User: The target is an acyl carrier protein from Saccharopolyspora erythraea: MDRKEIFERIEQVLAEQLGIPAEQITEEADLREDLGMDSLDLVELVSALEDEVGMRVEQSQLEGIETVGHVMELTLDLVARLATASAADKPEAAS

The starting binder is a nanobody: QVQLQESGGGLVQPGGSLRLSCAASGTIGRNNDMGWYRQAPGKERELVASIIRGWLKVYAESVEGRFTISRDNVKNTLYLQMNSLKPEDTAMYYCRDDDTGSWGQGTQVTVSS

Folding the sequences together gives this model.
């Protein structure tokens, strides 16, 4: 998954599960102040992403997640680690 | 060039605990991105737990709640506390520095009654 695909998935979860209009969603948007999310909403967003990637994030670490961009970087990091594990002896970036 | 040495593996009964250590030396990655991977005989290597960007801890679903990853940045040592061990956890456990791509030689964990 690339950055654009990840943003679209986060936007979809925010709209479908939390009712947040797409026009409010930018990478710079603050989850609490701009999007009106509380701590339960953040857990729900992260849980949906955990189900997508099959990894569990330690909940005490969610306090460092403030913006949509932070959620995007978390997801990028998880996808990269899963790719590394499944391709253990594979050369880095073939092109 | 980073050099990684795992230790702490061994034979343990189901329900037991082990603490793995991975000592890093040499040229160490700047972001402190390190993880534990494991490979059982005849299976592909899988991610067990990782620290992302030096702070974010993630776990495979199969070990969540039982294993705890941690790091001592002063000693440049990565730990894996493994509790409530099951026969399915039997594998060679490898430390990896995800910044440099370097692997340790592994430490064997065997959970057997």
């Amino acid at each position: 998954m690339d950055r654009k695909e990840i943003f679209e998935r986060i936007e979809q979860v925010l709209a479908e599960q939390l009712g947040i209009p797409a026009e409010q969603i930018t990478e710079e948007a603050d989850l609490r102040e701009d999007l009106g999310m509380d701590s339960l909403d953040l857990v729900e967003l992260v849980s949906a992403l955990e189900d997508e990637v099959g990894m569990r994030v330690e909940q005490s670490q969610l306090e460092g997640i403030e913006t949509v961009g932070h959620v995007m970087e978390l997801t990028l990091d998880l996808v990269a680690r899963l790719a590394t594990a499944s391709a253990a002896d594979k050369p880095e970036a073939a092109s | 060039q980073v050099q990684l040495q795992e230790s702490g593996g061994g034979l343990v009964q189901p329900g037991g605990s082990l603490r793995l250590s991975c000592a890093a030396s040499g040229t160490i990655g700047r972001n402190n991105d390190m993880g534990w991977y494991r490979q059982a005989p005849g299976k592909e290597r899988e991610l067990v737990a990782s620290i992302i960007r030096g702070w974010l801890k993630v776990y495979a679903e199969s070990v969540e709640g039982r294993f705890t990853i941690s790091r001592d940045n002063v000693k440049n040592t990565l730990y894996l506390q493994m509790n409530s061990l099951k026969p399915e956890d039997t594998a060679m456990y490898y430390c990896r520095d995800d910044d440099t791509g370097s692997w340790g030689q592994g430490t064997q964990v065997t959970v057997s009654s």

What is the site like?

Model: On the target, a stretch from Gly54 to Ile65 adjoins a helix bearing hydrophobic Leu74, Leu78 and Leu82, acidic Glu73 and Asp77, and basic Arg81. All structures and binding effects here are computed, not measured in a laboratory. Numbering is sequential along each chain, and substitutions always refer to the binder, whose recognition loops are CDR1, CDR2 and CDR3. The starting binder cannot be placed reliably, so its contacts are unknown.

User: Would methionine 34 to leucine in CDR1, with serine 50 to arginine and tyrosine 59 to aspartate in CDR2, make the binder better?

Model: Probably not; it is predicted to be worse. Its placement is also uncertain, so contacts cannot explain why.

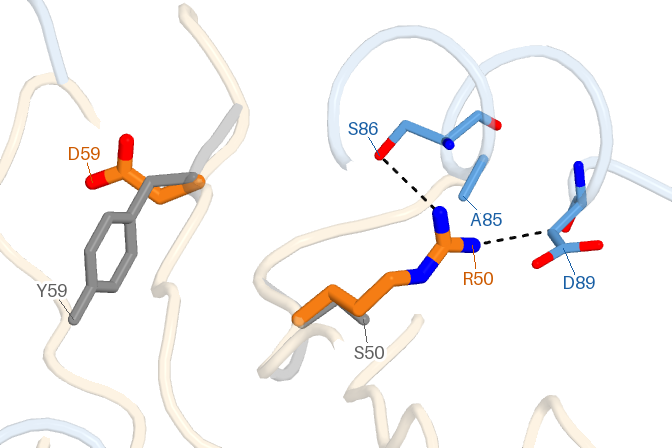
Serine 50 to arginine and tyrosine 59 to aspartate, overlaid on the candidate's pose near target Ala85, Ser86 and Asp89, with old side chains gray, new ones orange and target residues blue. Each close-up shows one of several predicted models, with close polar atoms joined by dashes; some don't hold up in repeat predictions, and the text doesn't count them.

User: What follows from lysine 57 and valine 58 to glutamine in CDR2, with arginine 96 to aspartate in CDR3?

Model: Decline, as predicted against the start. This candidate is more negatively charged, but no dependable structure links that to the result.

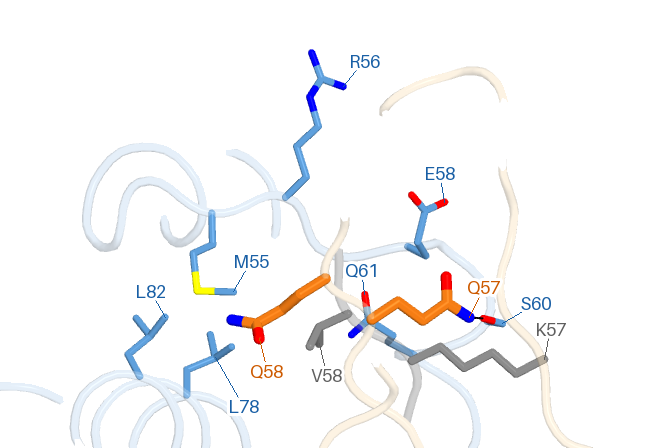
Lysine 57 and valine 58 to glutamine, near target Met55, Glu58 and Gln61.

User: How would you categorise arginine 30 to glutamate, isoleucine 52 to leucine and aspartate 98 to glutamate, one in each loop?

Model: Affinity-reducing, by prediction, with the binding arrangement still unresolved.

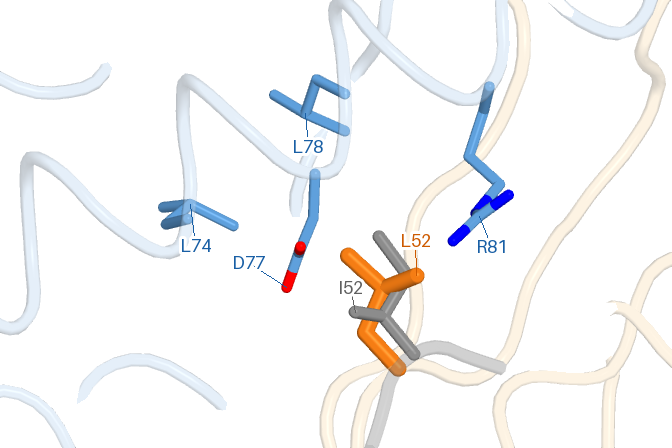
Isoleucine 52 to leucine, near target Leu74, Leu78 and Arg81.

User: Does a candidate with leucine 56 to isoleucine and valine 58 to leucine in CDR2, plus aspartate 98 to glutamate, hold on more tightly?

Model: Seemingly not; its modelled grip loosens. The substitutions are conservative, and there are no trustworthy contacts to interpret.

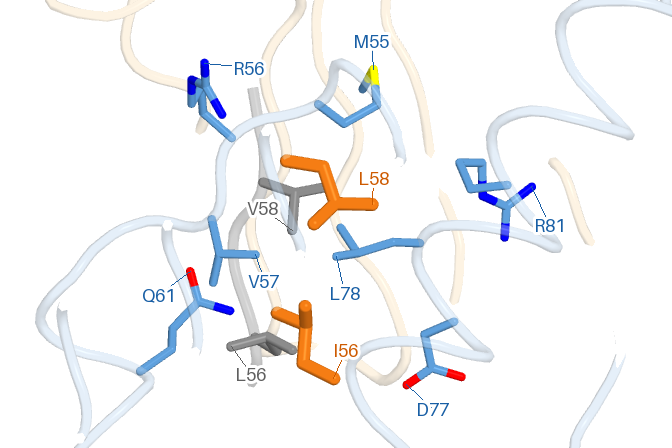
Leucine 56 to isoleucine and valine 58 to leucine, near target Val57 and Leu78.

User: Say we make valine 58 to isoleucine, tyrosine 59 to tryptophan and aspartate 98 to phenylalanine. Gain, loss or no real change?

Model: A predicted loss. Despite the added hydrophobic bulk, the binder finds no clear position.

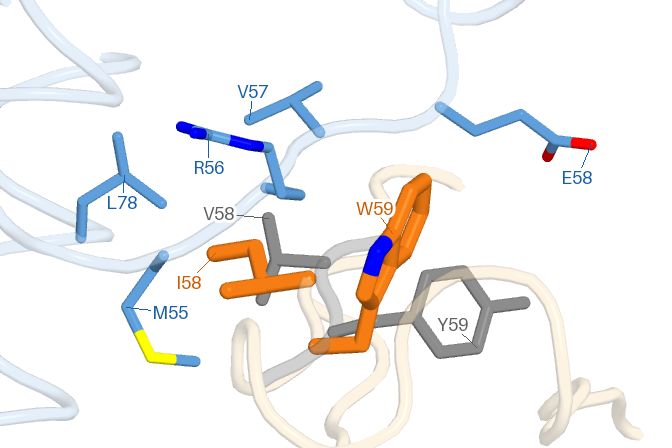
Valine 58 to isoleucine and tyrosine 59 to tryptophan, near target Met55, Arg56 and Glu58.

User: Could isoleucine 52 to threonine, leucine 56 to tyrosine and valine 58 to leucine alter the grip?

Model: Yes, the computed grip loosens, again without a reliable structure. The start remains the best design so far.

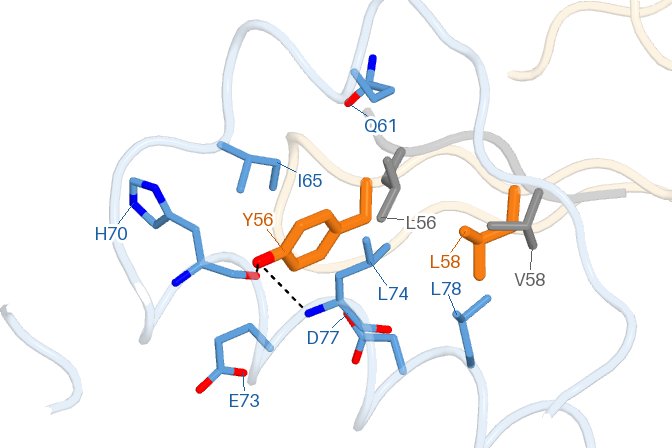
Leucine 56 to tyrosine and valine 58 to leucine, near target Gln61, Leu74 and Leu78.

User: Would asparagine 32 to aspartate in CDR1, isoleucine 52 to leucine in CDR2 and glycine 101 to glutamate in CDR3 make the binder better?

Model: Probably, yes; it is predicted to be far better and now docks in a defined way. Leu52 rests against target Leu74, Leu78 and Arg81, while Asp32 and Glu101 make no lasting contact. Leucine plausibly suits that leucine-rich surface, but it also appears in an earlier, poorer candidate, so it cannot take sole credit. All three substitutions carry forward in the best design so far.

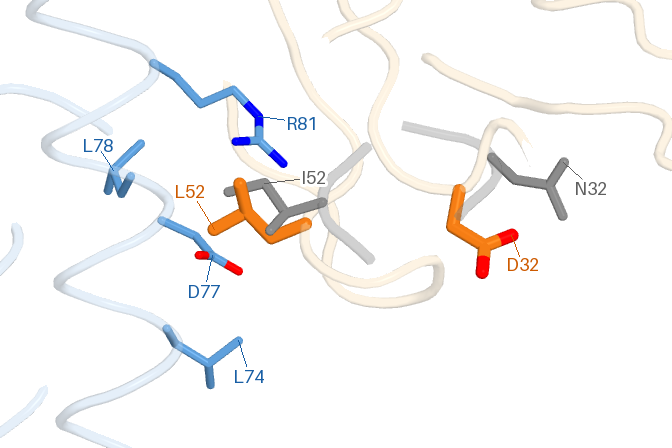
Isoleucine 52 to leucine and asparagine 32 to aspartate, with target Leu74, Leu78 and Arg81.

User: Take isoleucine 51 to asparagine, leucine 56 to tyrosine and arginine 96 to lysine. Ile51 grazes target Arg81, Leu56 lies against target Val57, Gln61 and Leu74, and Arg96 meets target Thr84. What happens?

Model: Decline, and a large predicted one. The defined docking disappears. Tyrosine may be too bulky for Leu56's niche, though its effect is not isolated.

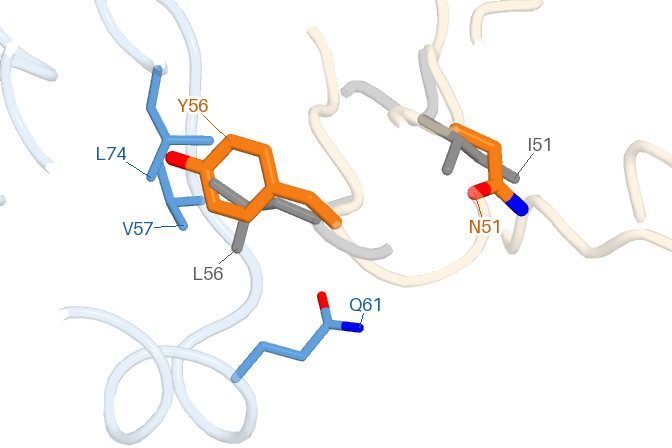
Leucine 56 to tyrosine and isoleucine 51 to asparagine, overlaid on the earlier pose with target Val57, Gln61 and Leu74.

User: Consider tryptophan 55 to histidine, valine 58 to phenylalanine and tyrosine 59 to tryptophan. Trp55 touches target Gln61 and Gly64, its backbone hydrogen-bonding to the former. Val58 contacts target Met55 and Val57, and Tyr59 pairs backbones with target Arg56. Which category is this?

Model: Strongly affinity-reducing, by prediction. His55 only brushes target Gln61, Phe58 lies against target Val57, Leu74, Asp77 and Leu78, and Trp59 keeps the backbone pairing while adding packing. The binder shifts, gaining a backbone bond to target Gly54 but losing Asp33's salt bridge to target Arg81. The larger rings may push it out of place.

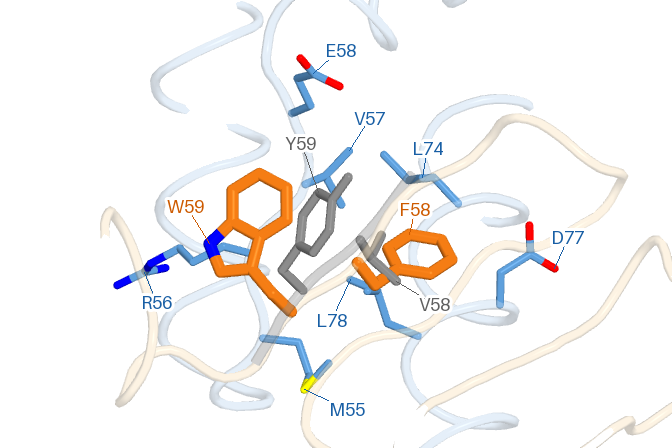
Valine 58 to phenylalanine and tyrosine 59 to tryptophan, near target Arg56, Val57 and Leu78.

User: Now take leucine 52 to isoleucine, tryptophan 55 to proline and lysine 57 to tyrosine. Leu52 and Trp55 sit as described, while Lys57 pairs backbones with target Glu58 and touches and hydrogen-bonds to target Gln61. Does this candidate hold more tightly?

Model: Seemingly not; its predicted grip loosens greatly. Ile52 meets target Asp77 and Arg81 but leaves the leucines. Pro55 keeps the backbone bond without tryptophan's packing, and Tyr57 keeps target Glu58 but loses target Gln61. The lost packing probably outweighs new contacts from binder Val58 and Tyr59.

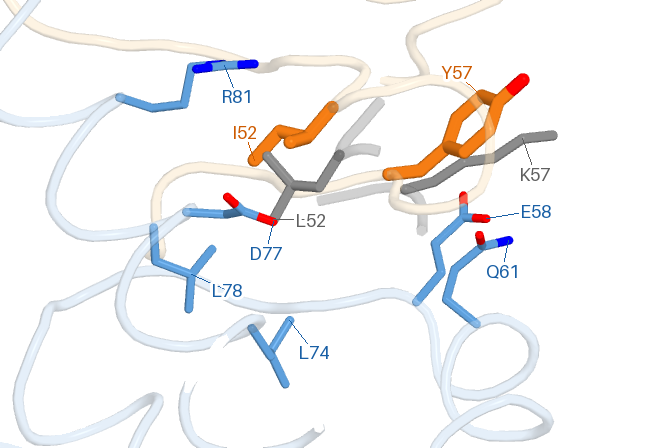
Lysine 57 to tyrosine and leucine 52 to isoleucine, near target Glu58, Asp77 and Arg81.

User: Say we make aspartate 33 to serine, arginine 53 to phenylalanine and lysine 57 to isoleucine. Asp33 forms a salt bridge with target Arg81, Arg53 does so with target Glu73 and Asp77, and Lys57 lies along target Glu58. Gain, loss or no real change?

Model: A large predicted loss, with no dependable placement. Removing complementary charges is a plausible cause.

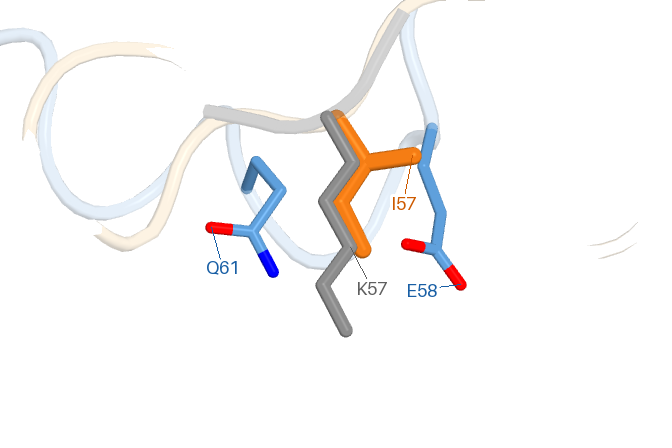
Lysine 57 to isoleucine, near target Glu58 and Gln61.

User: Could serine 50 to arginine, arginine 53 to tryptophan and lysine 57 to histidine alter the grip? Ser50 hydrogen-bonds to target Arg81, and the others make the contacts just described.

Model: Yes, the modelled grip loosens sharply and docking becomes uncertain. Arg50 might repel target Arg81, and tryptophan cannot replace Arg53's salt bridges.

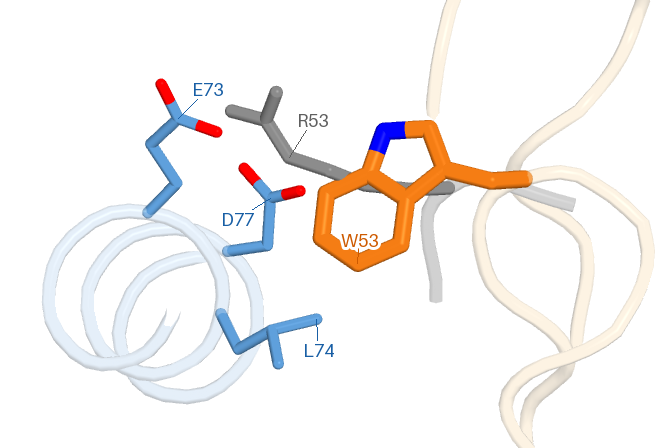
Arginine 53 to tryptophan, overlaid on the earlier pose near target Glu73, Leu74 and Asp77.

User: Would serine 50 to aspartate, isoleucine 51 to valine and arginine 53 to isoleucine make the binder better? The first two touch target Arg81, and the third target Glu73, Leu74 and Asp77.

Model: Probably not; it is predicted to be far worse and lacks a clear position. Every Arg53 replacement accompanies a steep decline, suggesting its charge matters, although none occurs alone.

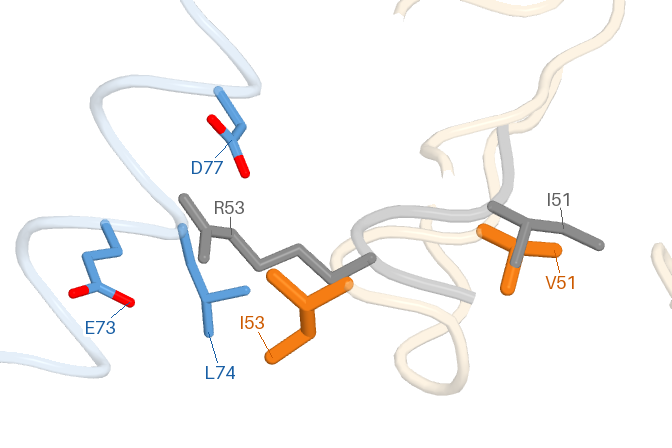
Arginine 53 to isoleucine and isoleucine 51 to valine, with target Glu73, Leu74 and Asp77.

User: Take aspartate 33 to arginine, serine 50 to valine and aspartate 98 to serine. All three original residues bond with target Arg81. What happens?

Model: Decline, predicted to be severe, with no credible docking. Target Arg81 would lose these partners and face another positive charge, which may explain it.

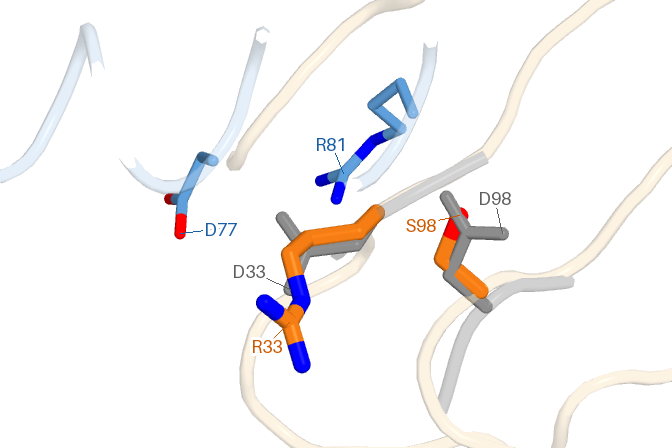
Aspartate 33 to arginine and aspartate 98 to serine, overlaid on the earlier pose near target Asp77 and Arg81.

User: Categorise serine 50 to proline, leucine 56 to serine and tyrosine 59 to phenylalanine. The originals' target contacts include Arg81, Leu74 and Arg56, respectively.

Model: Strongly affinity-reducing in the prediction, which no longer places the binder reliably. Proline may distort the backbone, and serine is probably too small and polar to replace leucine's packing.

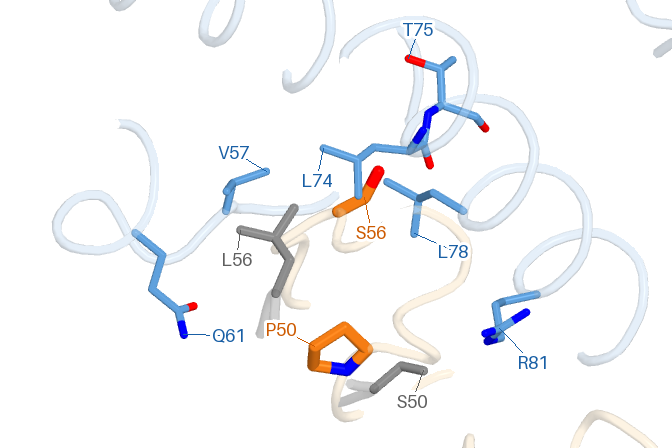
Leucine 56 to serine and serine 50 to proline, overlaid on the earlier pose near target Val57, Leu74 and Arg81.

User: Consider glycine 29 to proline and aspartate 33 to threonine in CDR1, with aspartate 99 to glutamate in CDR3. Only Asp33 makes steady contact, bridging to target Arg81 while close to target Asp77. Does this candidate hold more tightly?

Model: Seemingly yes; predicted binding improves, and all three substitutions are kept. Thr33 hydrogen-bonds to target Asp77 and still touches target Arg81, while Pro29 and Glu99 make no stable contact. Trading repulsion between acids for a hydrogen bond may repay the lost salt bridge, though threonine's share is not isolated, and serine here belongs to a much poorer candidate.

Elsewhere, Tyr59 gains a hydrogen bond to target Glu58, Ser50 and Leu52 lose their contacts with target Arg81, Arg53 stops packing against target Glu73, and Arg96 and Asp98 approach like charges.

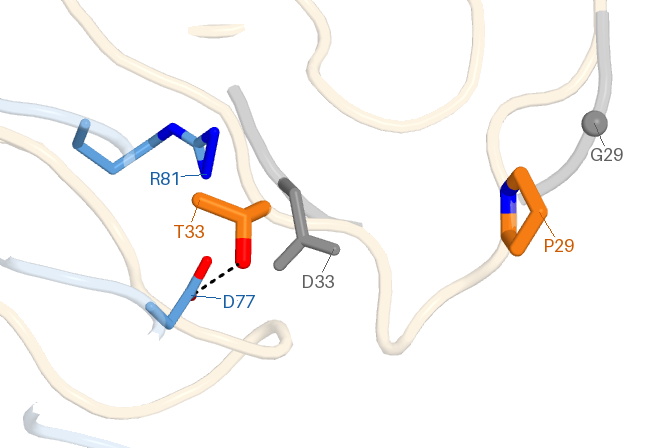
Aspartate 33 to threonine and glycine 29 to proline, with target Asp77 and Arg81.

User: Which design is best overall?

Model: That last candidate: QVQLQESGGGLVQPGGSLRLSCAASGTIPRNDTMGWYRQAPGKERELVASILRGWLKVYAESVEGRFTISRDNVKNTLYLQMNSLKPEDTAMYYCRDDETESWGQGTQVTVSS

It carries Pro29, Asp32, Thr33, Leu52, Glu99 and Glu101. It is predicted to be far better than the start, with moderate confidence in its interface.

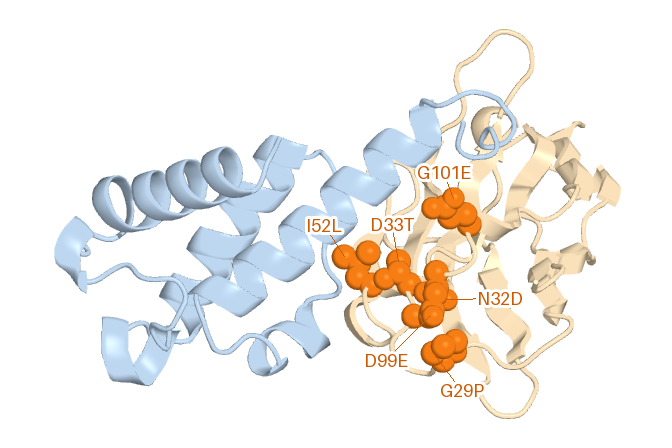
The final complex, with the target pale blue, the binder pale orange and substituted side chains as orange spheres.

User: What does this target want from a binder?

Model: The predictions favor an interface centred on CDR2. Hydrophobic Leu52, Trp55, Leu56 and Val58 cover target Met55, Val57, Leu74 and Leu78, while Lys57 and Tyr59 pair backbones with target Glu58 and Arg56. Around these, they favor positive Arg53 and neutral, hydrogen-bonding Thr33 facing target Asp77, and acidic Asp98 facing target Arg81. Framework residues Tyr37, Arg45, Leu47 and Trp103 hold the end of the target helix, and Glu61 forms a salt bridge with target Arg56.

Because substitutions come in groups, the warnings are inferences: avoid removing Arg53's charge, facing target Arg81 with arginine at position 33 or 50, crowding positions 56 and 58 with aromatic rings, or shrinking Trp55 and Leu56.